Nanobody mutations at the surface of an Anabaena VapC family toxin

The site on this type II toxin-antitoxin system VapC family toxin, from an unclassified Anabaena, posed a mixed chemical problem. Its helices and loops placed aromatic and aliphatic side chains beside serines, lysines and a glutamate, so a binder had to cover nonpolar surface while accommodating polar and charged groups. All structures and outcomes below were computed, and none was measured.

Target sequence: MKSEIIIDTSPLVAFIDKSDNFHEWTVEKWKNSRPPLFTCEAVIAESGFLLQNVHGGESAILSLLEAEVIKIPFNLSEEVTVIKQLMQQYQFPCL

Starting nanobody: QVQLVESGGGLVQAGGSLRLSCTASGRTDSIAAMAWFRQAPGKERDRVSAIFVDFGRTWYHDSVKGRFTISRDNAKNTVYLQMNSLKPEDTAVYYCAAEDYHAGFDEEYMDYWGQGTQVTVSS

Here is the predicted structure of the unmutated complex.
């Protein structure tokens, strides 16, 4: 069964920052998922800001995007219905 | 405390193939990604390819995409770079690198480096 997984800032930061209290749990959850994990530009920007004092944190976000472990959908206008539902349901800061 | 040893470099004619190997030893269970870099004479060291150990995802520089394939043998802690359709511009010292903190695969964030192996592609 394939399911699309959408990630927010907290799991992304916890995955990259080894000092985060939830780091090990987050890594294990991500190992059991099937990439790509979907996100948006606002989450990427927020995560980058929060990780700017973590060694390699901003570079790690970009590397995850380069390898398509995480992905921002290419055509936002065609995915607006899905994004609108998620913003209403989960308060994602995507727009 | 990870040591990386590259092998498989050499001289090959344009259009030929080589397979590079990089074997990791020591405390390898924390390695999150492994990568190949190369440095041509007079140029800065540049990214070639990477593999994320836990995700099975790979990355390729556009100049090698479709010609090079990175793969990993988990049982041997070994990463391979299969280089096909080689061109003279692929001539460089090839370096294996690894990181264990999910810091990505930019040069300044790699934690461990091999000594490099020379690849020379003649016309």
């Amino acid at each position: 069964m394939k399911s699309e997984i959408i990630i927010d800032t907290s799991p992304l930061v916890a995955f990259i920052d080894k000092s985060d209290n939830f780091h090990e749990w987050t890594v294990e959850k991500w190992k059991n998922s099937r990439p790509p994990l979907f996100t948006c530009e606002a989450v990427i920007a927020e995560s980058g800001f929060l990780l700017q004092n973590v060694h390699g944190g901003e570079s790690a976000i970009l590397s995850l995007l380069e390898a398509e472990v995480i992905k921002i959908p290419f055509n936002l206008s065609e995915e607006v219905t899905v994004i609108k539902q998620l913003m209403q349901q989960y308060q994602f800061p995507c727009l | 405390q990870v040591q990386l040893v590259e092998s498989g470099g050499g001289l090959v004619q344009a259009g030929g193939s080589l397979r590079l190997s990089c074997t990791a030893s020591g405390r390898t269970d924390s390695i999150a990604a492994m990568a190949w870099f190369r440095q041509a004479p007079g140029k800065e060291r540049d990214r070639v390819s990477a593999i994320f150990v836990d995700f099975g995802r790979t990355w390729y520089h556009d100049s090698v995409k479709g010609r090079f394939t990175i793969s990993r043998d988990n049982a041997k802690n070994t990463v391979y770079l299969q280089m096909n359709s080689l061109k003279p511009e692929d001539t460089a010292v090839y370096y294996c690198a690894a990181e264990d903190y999910h810091a990505g695969f930019d040069e300044e964030y790699m934690d461990y480096w091999g000594q490099g192996t020379q690849v020379t592609v003649s016309s």

Numbering is sequential along each chain, not an antibody scheme, and residues belong to the binder unless marked as the target's. Initially, CDR2 lay against target F15, W30, P35, A67 and V69, while CDR3 reached target K18 and the stretch from H55 to E66. Framework R47 formed a salt bridge with target E66.

(1) Y101N+F105A sent computed binding sharply down. Y101 had rested against target K18, and F105 against target S63 and E66. Both rings were removed, and the variant could not be placed reliably on the target, leaving their separate contributions unknown.

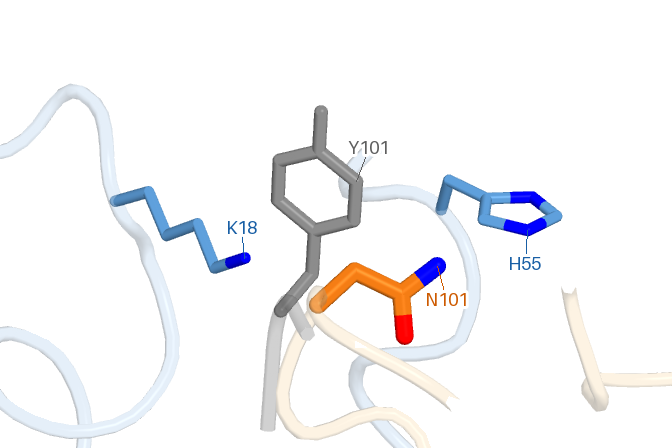
Y101N near target K18 and H55, with the old side chain gray, the new one orange and target residues blue. Here and below, any dashes link polar atoms that lie close in one sampled model; the text counts only contacts that most of the models share.

(2) Y101I+F105N was far inferior to the starting design by the score. A branched hydrocarbon and a small amide replaced the same two rings, and no dependable complex emerged. Lost aromatic surface was again a possible cause.

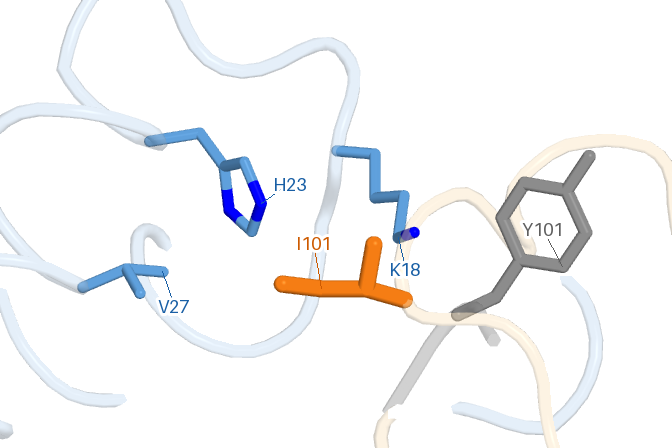
Y101I, laid onto the earlier design's pose, with target K18, H23 and V27.

(3) D54F+D100W+Y109K underperformed heavily in silico. D54 had contacted target K31, Y109 had covered target H55, G56 and S59, and D100 had lacked a steady partner. The new binding geometry was too uncertain to implicate any one mutation.

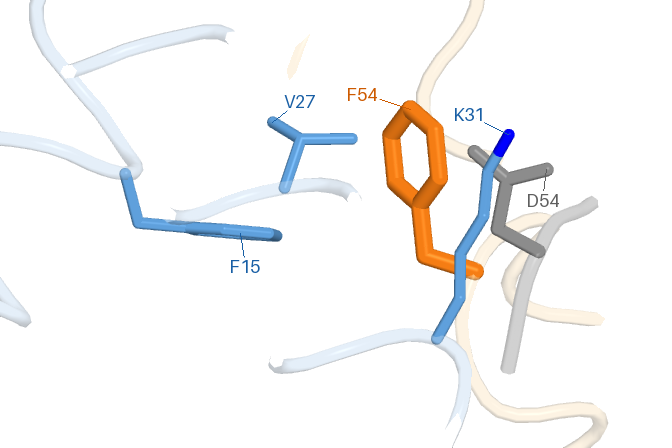
D54F with target F15, V27 and K31.

(4) A103K+Y109W was predicted to bind much more weakly. A103 had only grazed target H55, G56, S59 and A60, largely the patch that Y109 covered. Enlarging both residues may have crowded it, although there was no reliable model to confirm this.

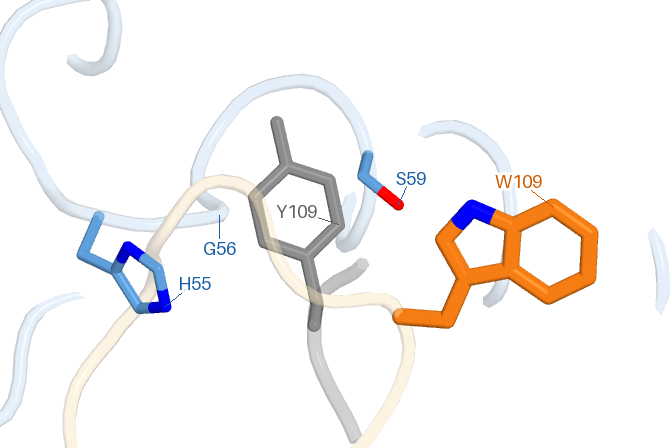
Y109W, laid onto the earlier design's pose, with target H55, G56 and S59.

(5) With Y101W+Y109Q, computed binding fell steeply. The ring beside target K18 grew, while the ring over target H55, G56 and S59 became a flexible amide. The new contacts could not be established.

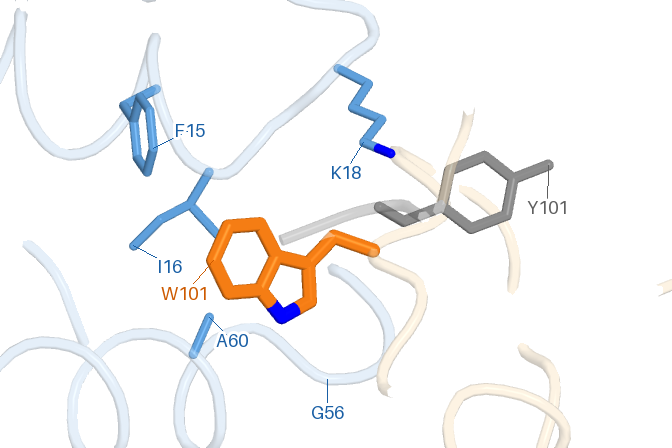
Y101W with target F15, I16, K18, G56 and A60.

(6) G104F+Y109R was greatly inferior by the score. G104 had skimmed target A60 and S63, where a phenyl ring may not have fitted, and arginine put a charge in place of the Y109 ring. Without a trustworthy complex, either explanation remained tentative.

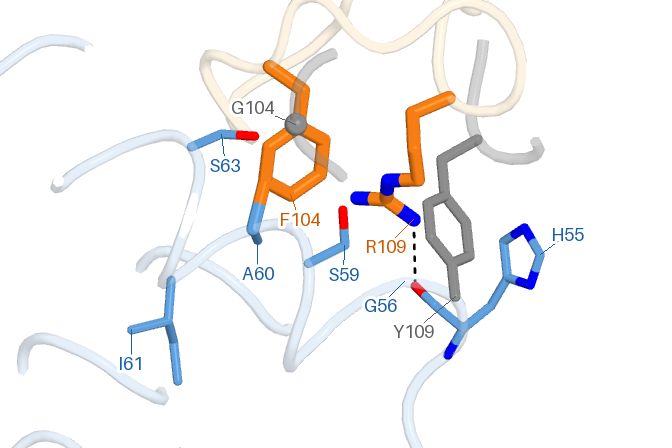
Y109R and G104F with target H55, G56, S59, A60, I61 and S63.

(7) F105I+Y109S underperformed in silico. It removed the rings lying on target S63 and E66 and on target H55, G56 and S59, and its placement was uncertain. The starting design remained the running best.

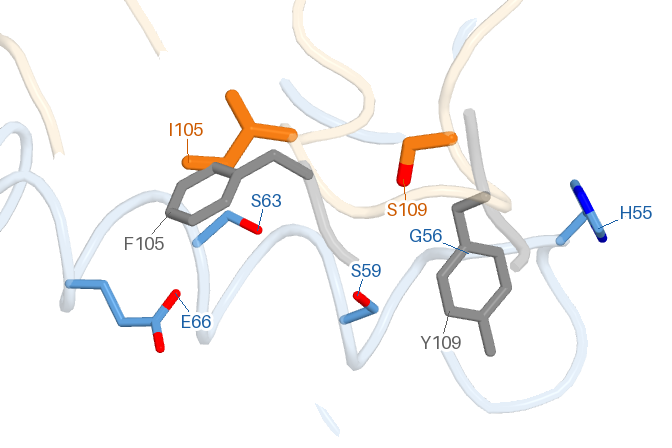
F105I and Y109S with target H55, G56, S59, S63 and E66.

(8) D54Y+F55W was predicted to bind more tightly and became the running best. W55 kept the contacts of F55 with target F15, W30, P35 and V69 and added a hydrogen bond to the target W30 backbone, which an indole NH can donate and a phenyl ring cannot. Y54, like the aspartate, leaned on target K31, and F105 gained target A67. The new bond plausibly helped, but neither mutation was tested alone.

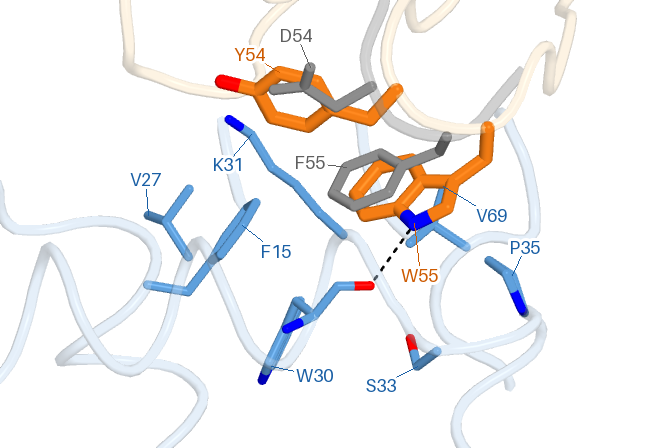
F55W and D54Y with target F15, V27, W30, K31, S33, P35 and V69.

(9) R57L+F105Y lowered computed binding. L57 still touched target P35 and V69 but lost target A67 and the arginine's hydrogen bond to the target P35 backbone. Y105 hydrogen-bonded to target E66, whereas F105 had bonded through its backbone to target S63. Although D106 and Y109 gained hydrogen bonds, F52 lost target S63 and L64 and W55 lost target F15, suggesting a looser CDR2 fit.

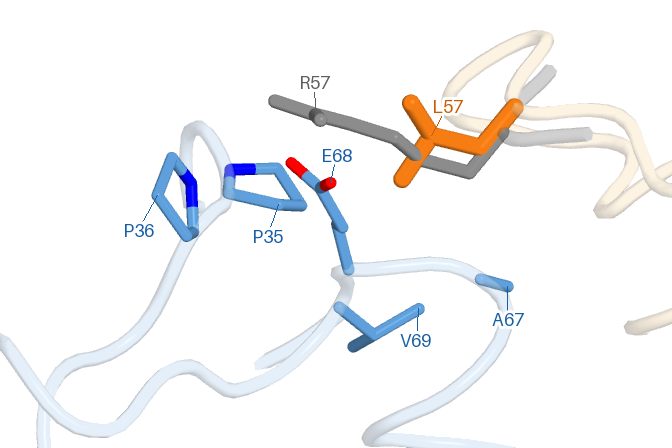
R57L with target P35, P36, A67, E68 and V69.

(10) F52R+Y109W fell far below the running best by the score. F52 had occupied a mostly nonpolar patch of target S63, L64, A67 and V69, probably a poor setting for a charge. The ring at 109 also grew, however, and no convincing complex was obtained.

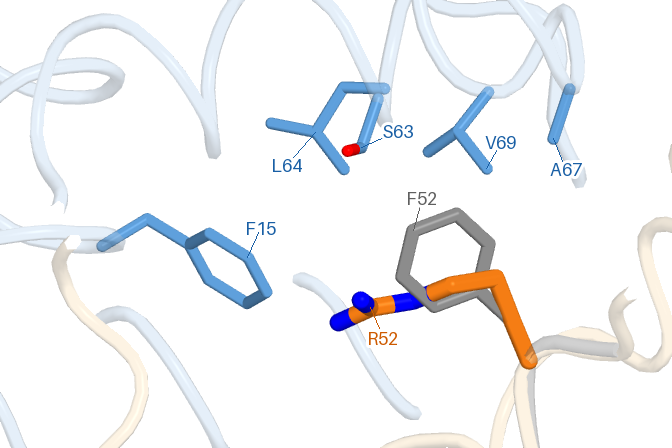
F52R, laid onto the earlier design's pose, with target F15, S63, L64, A67 and V69.

(11) W55M+D106N was predicted to bind more weakly. M55 retained packing against target W30, P35 and V69 but lost target F15 and the backbone hydrogen bond. N106 kept the bond to target S59 and removed a negative charge near target E66. Any electrostatic relief was apparently outweighed, perhaps by loss of the indole.

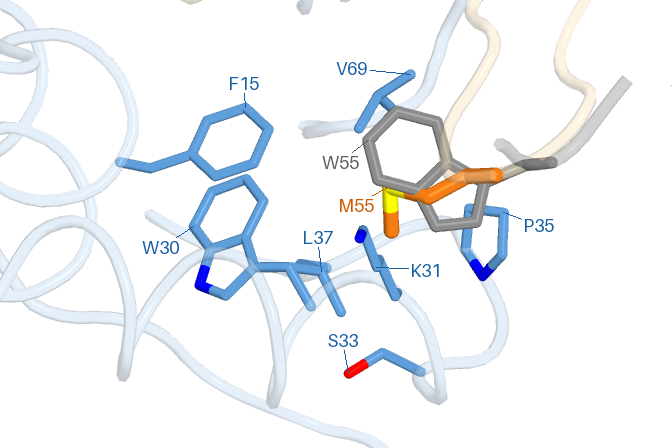
W55M with target F15, W30, K31, S33, P35, L37 and V69.

(12) Y54W+Y101D outperformed the running best in silico, and both mutations were carried forward. Where Y54 had touched only target K31, W54 also reached target F15 and V27, probably burying more nonpolar surface. D101 stayed against target K18, a complementary charge, though no salt bridge appeared. The A103 backbone gained a hydrogen bond to target S59, and D106 no longer sat close to target E66. The credit could not be divided between the mutations.

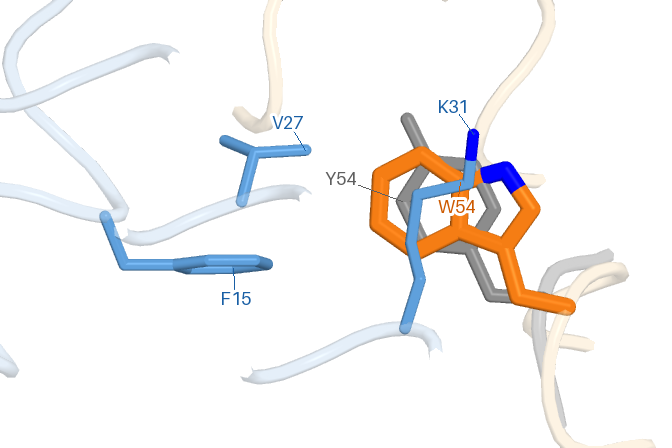
Y54W with target F15, V27 and K31.

(13) After F52L+W59R+D100Q, computed binding dropped sharply. L52 lost target S63 and L64 and merely brushed target A67 and V69, suggesting that leucine underfilled the patch. R59 traded packing on target E66 for a bond to its backbone and contact with target A67. Q100 lost the backbone hydrogen bond that D100 had by then made with target K18.

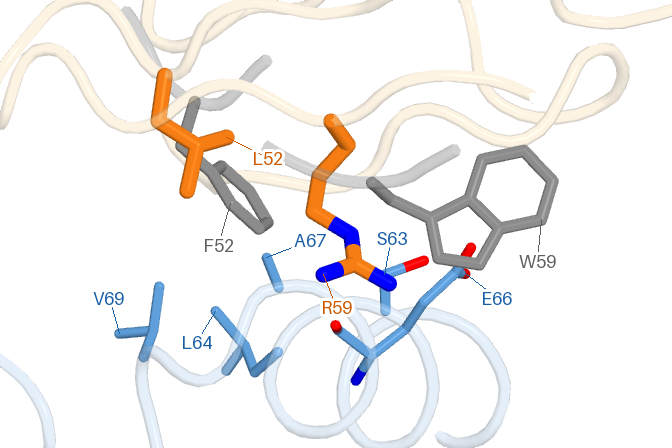
F52L and W59R with target S63, L64, E66, A67 and V69.

(14) R57Y+D100E+F105L was markedly inferior by the score. Y57 preserved the arginine's contacts and added target E68. The visible losses lay in CDR3: E100 scarcely reached target K18, L105 lost target A67, and A103 lost its bond to target S59. That loop may therefore have been less well seated.

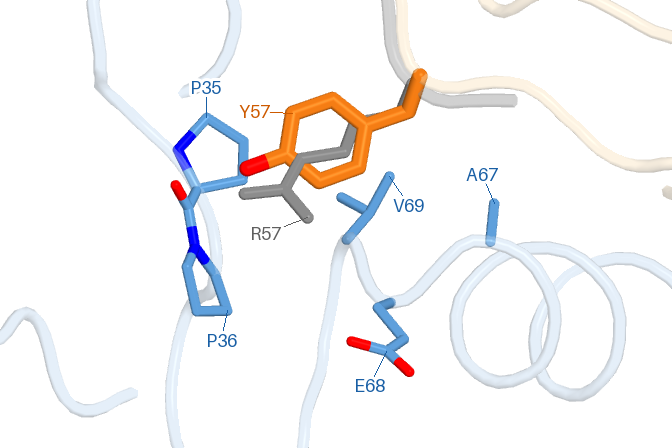
R57Y with target P35, P36, A67, E68 and V69.

(15) W55V+D101W was predicted to bind far more weakly. V55 reached only target P35, giving up target F15, W30 and V69 along with the hydrogen bond, and F52 and H102 also shed contacts. Since W101 still met target K18, the small valine seemed the likelier cause.

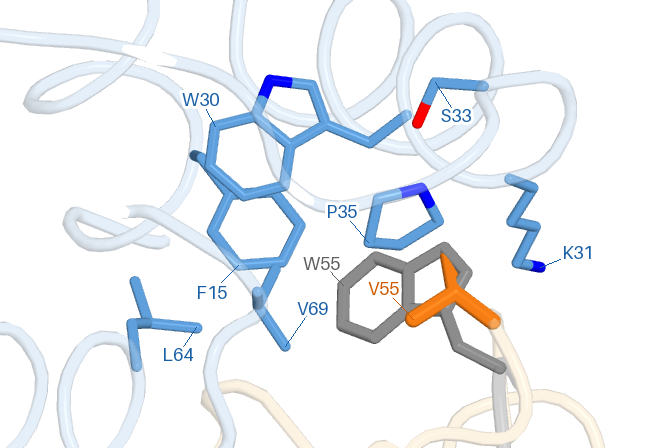
W55V with target F15, W30, K31, S33, P35, L64 and V69.

(16) Computed binding went down with F52L+W54Y. Of the phenylalanine's partners, L52 retained only target A67, while Y54 kept target V27 and K31 but not F15. D106 again approached the like charge of target E66. Reduced nonpolar coverage by both smaller residues was a reasonable explanation.

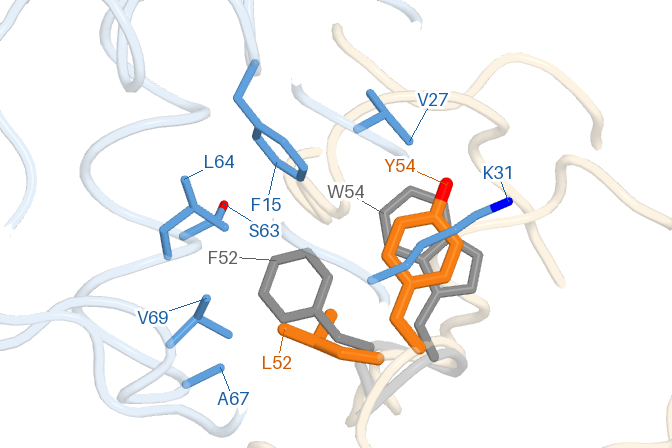
F52L and W54Y with target F15, V27, K31, S63, L64, A67 and V69.

(17) R57K+F105N underperformed by a wide margin in silico. K57 kept the positive charge but lost target P35. N105 hydrogen-bonded to target S63 without reproducing the ring's packing on target S63 and A67. A103 and Y109 lost interactions with target S59, and a new salt bridge from D111 to target K18 evidently did not compensate.

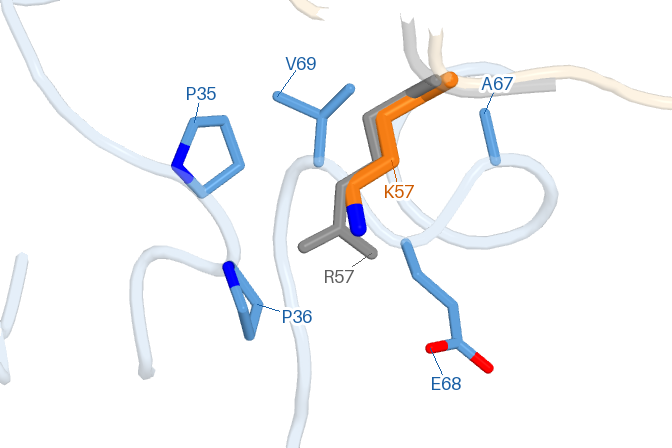
R57K with target P35, P36, A67, E68 and V69.

(18) F52Y+R57S+D106Y was superior by the score and became the running best. Y52 kept the contacts of F52, whereas S57 largely withdrew and lost the bond to target P35. Y106 exchanged the aspartate's hydrogen bond to target S59 for one to target E66 and spread across target S59, L62 and E66. H102 and A103 gained bonds to the backbones of target F15 and A60, respectively. A neutral ring plausibly suited this partly acidic helix face better than a carboxylate, although its effect was not isolated.

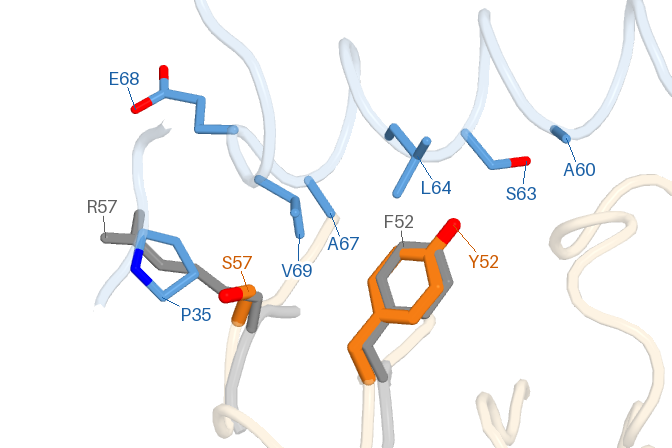
F52Y and R57S with target P35, A60, S63, L64, A67, E68 and V69.

(19) D101L+G104N brought computed binding far down. L101 still touched target K18 but no longer offered an opposite charge. Unlike the glycine, N104 hydrogen-bonded to target G56 and S63 and pressed against target S59 and A60. However, H102 and A103 lost their bonds to target F15 and S59, respectively, so the added side chain may have displaced its neighbors.

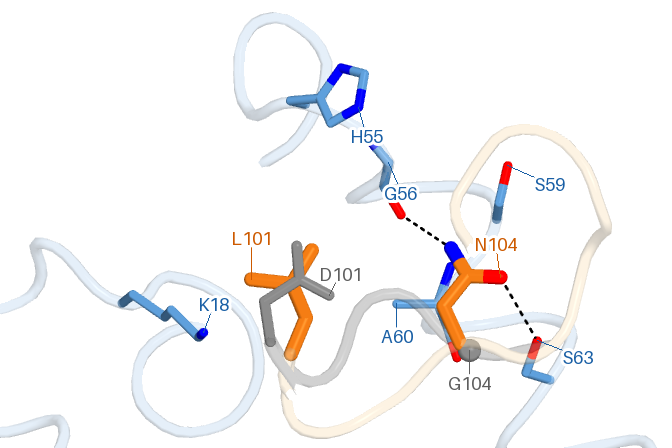
G104N and D101L with target K18, H55, G56, S59, A60 and S63.

The best design overall was variant 18, carrying F52Y+D54W+F55W+R57S+Y101D+D106Y. It was predicted to bind far more tightly than the start, with a confidently modelled interface.

Final sequence: QVQLVESGGGLVQAGGSLRLSCTASGRTDSIAAMAWFRQAPGKERDRVSAIYVWWGSTWYHDSVKGRFTISRDNAKNTVYLQMNSLKPEDTAVYYCAAEDDHAGFYEEYMDYWGQGTQVTVSS

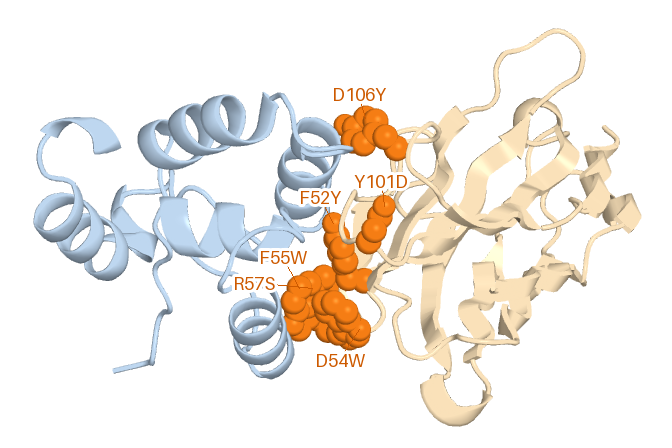
The final complex, with the target pale blue, the binder pale orange and side chains that differ from the start as orange spheres.

Because mutations came in groups, preferences at single positions remained inferences. In CDR2, the predictions favored large aromatics: phenylalanine or tyrosine at 52 over target L64, A67 and V69, tryptophan at 54 over target F15, V27 and K31, and tryptophan at 55, combining packing with a bond to the target W30 backbone. R47 and W59 stayed against target E66, while arginine at 57 proved dispensable in the final combination.

In CDR3, they favored F105, Y106 and Y109 along target H55 to A67, aspartate at 101 beside target K18, and H102 against target F15, with small A103 and G104 where the loop approached the helix. They disfavored variants that replaced the rings at 52, 55, 105 or 109 with aliphatic, small polar or charged side chains, enlarged 109 to tryptophan, or added bulk at 103 or 104. Overall, the predictions favored broad aromatic coverage, with hydrogen bonds added where they left that packing intact.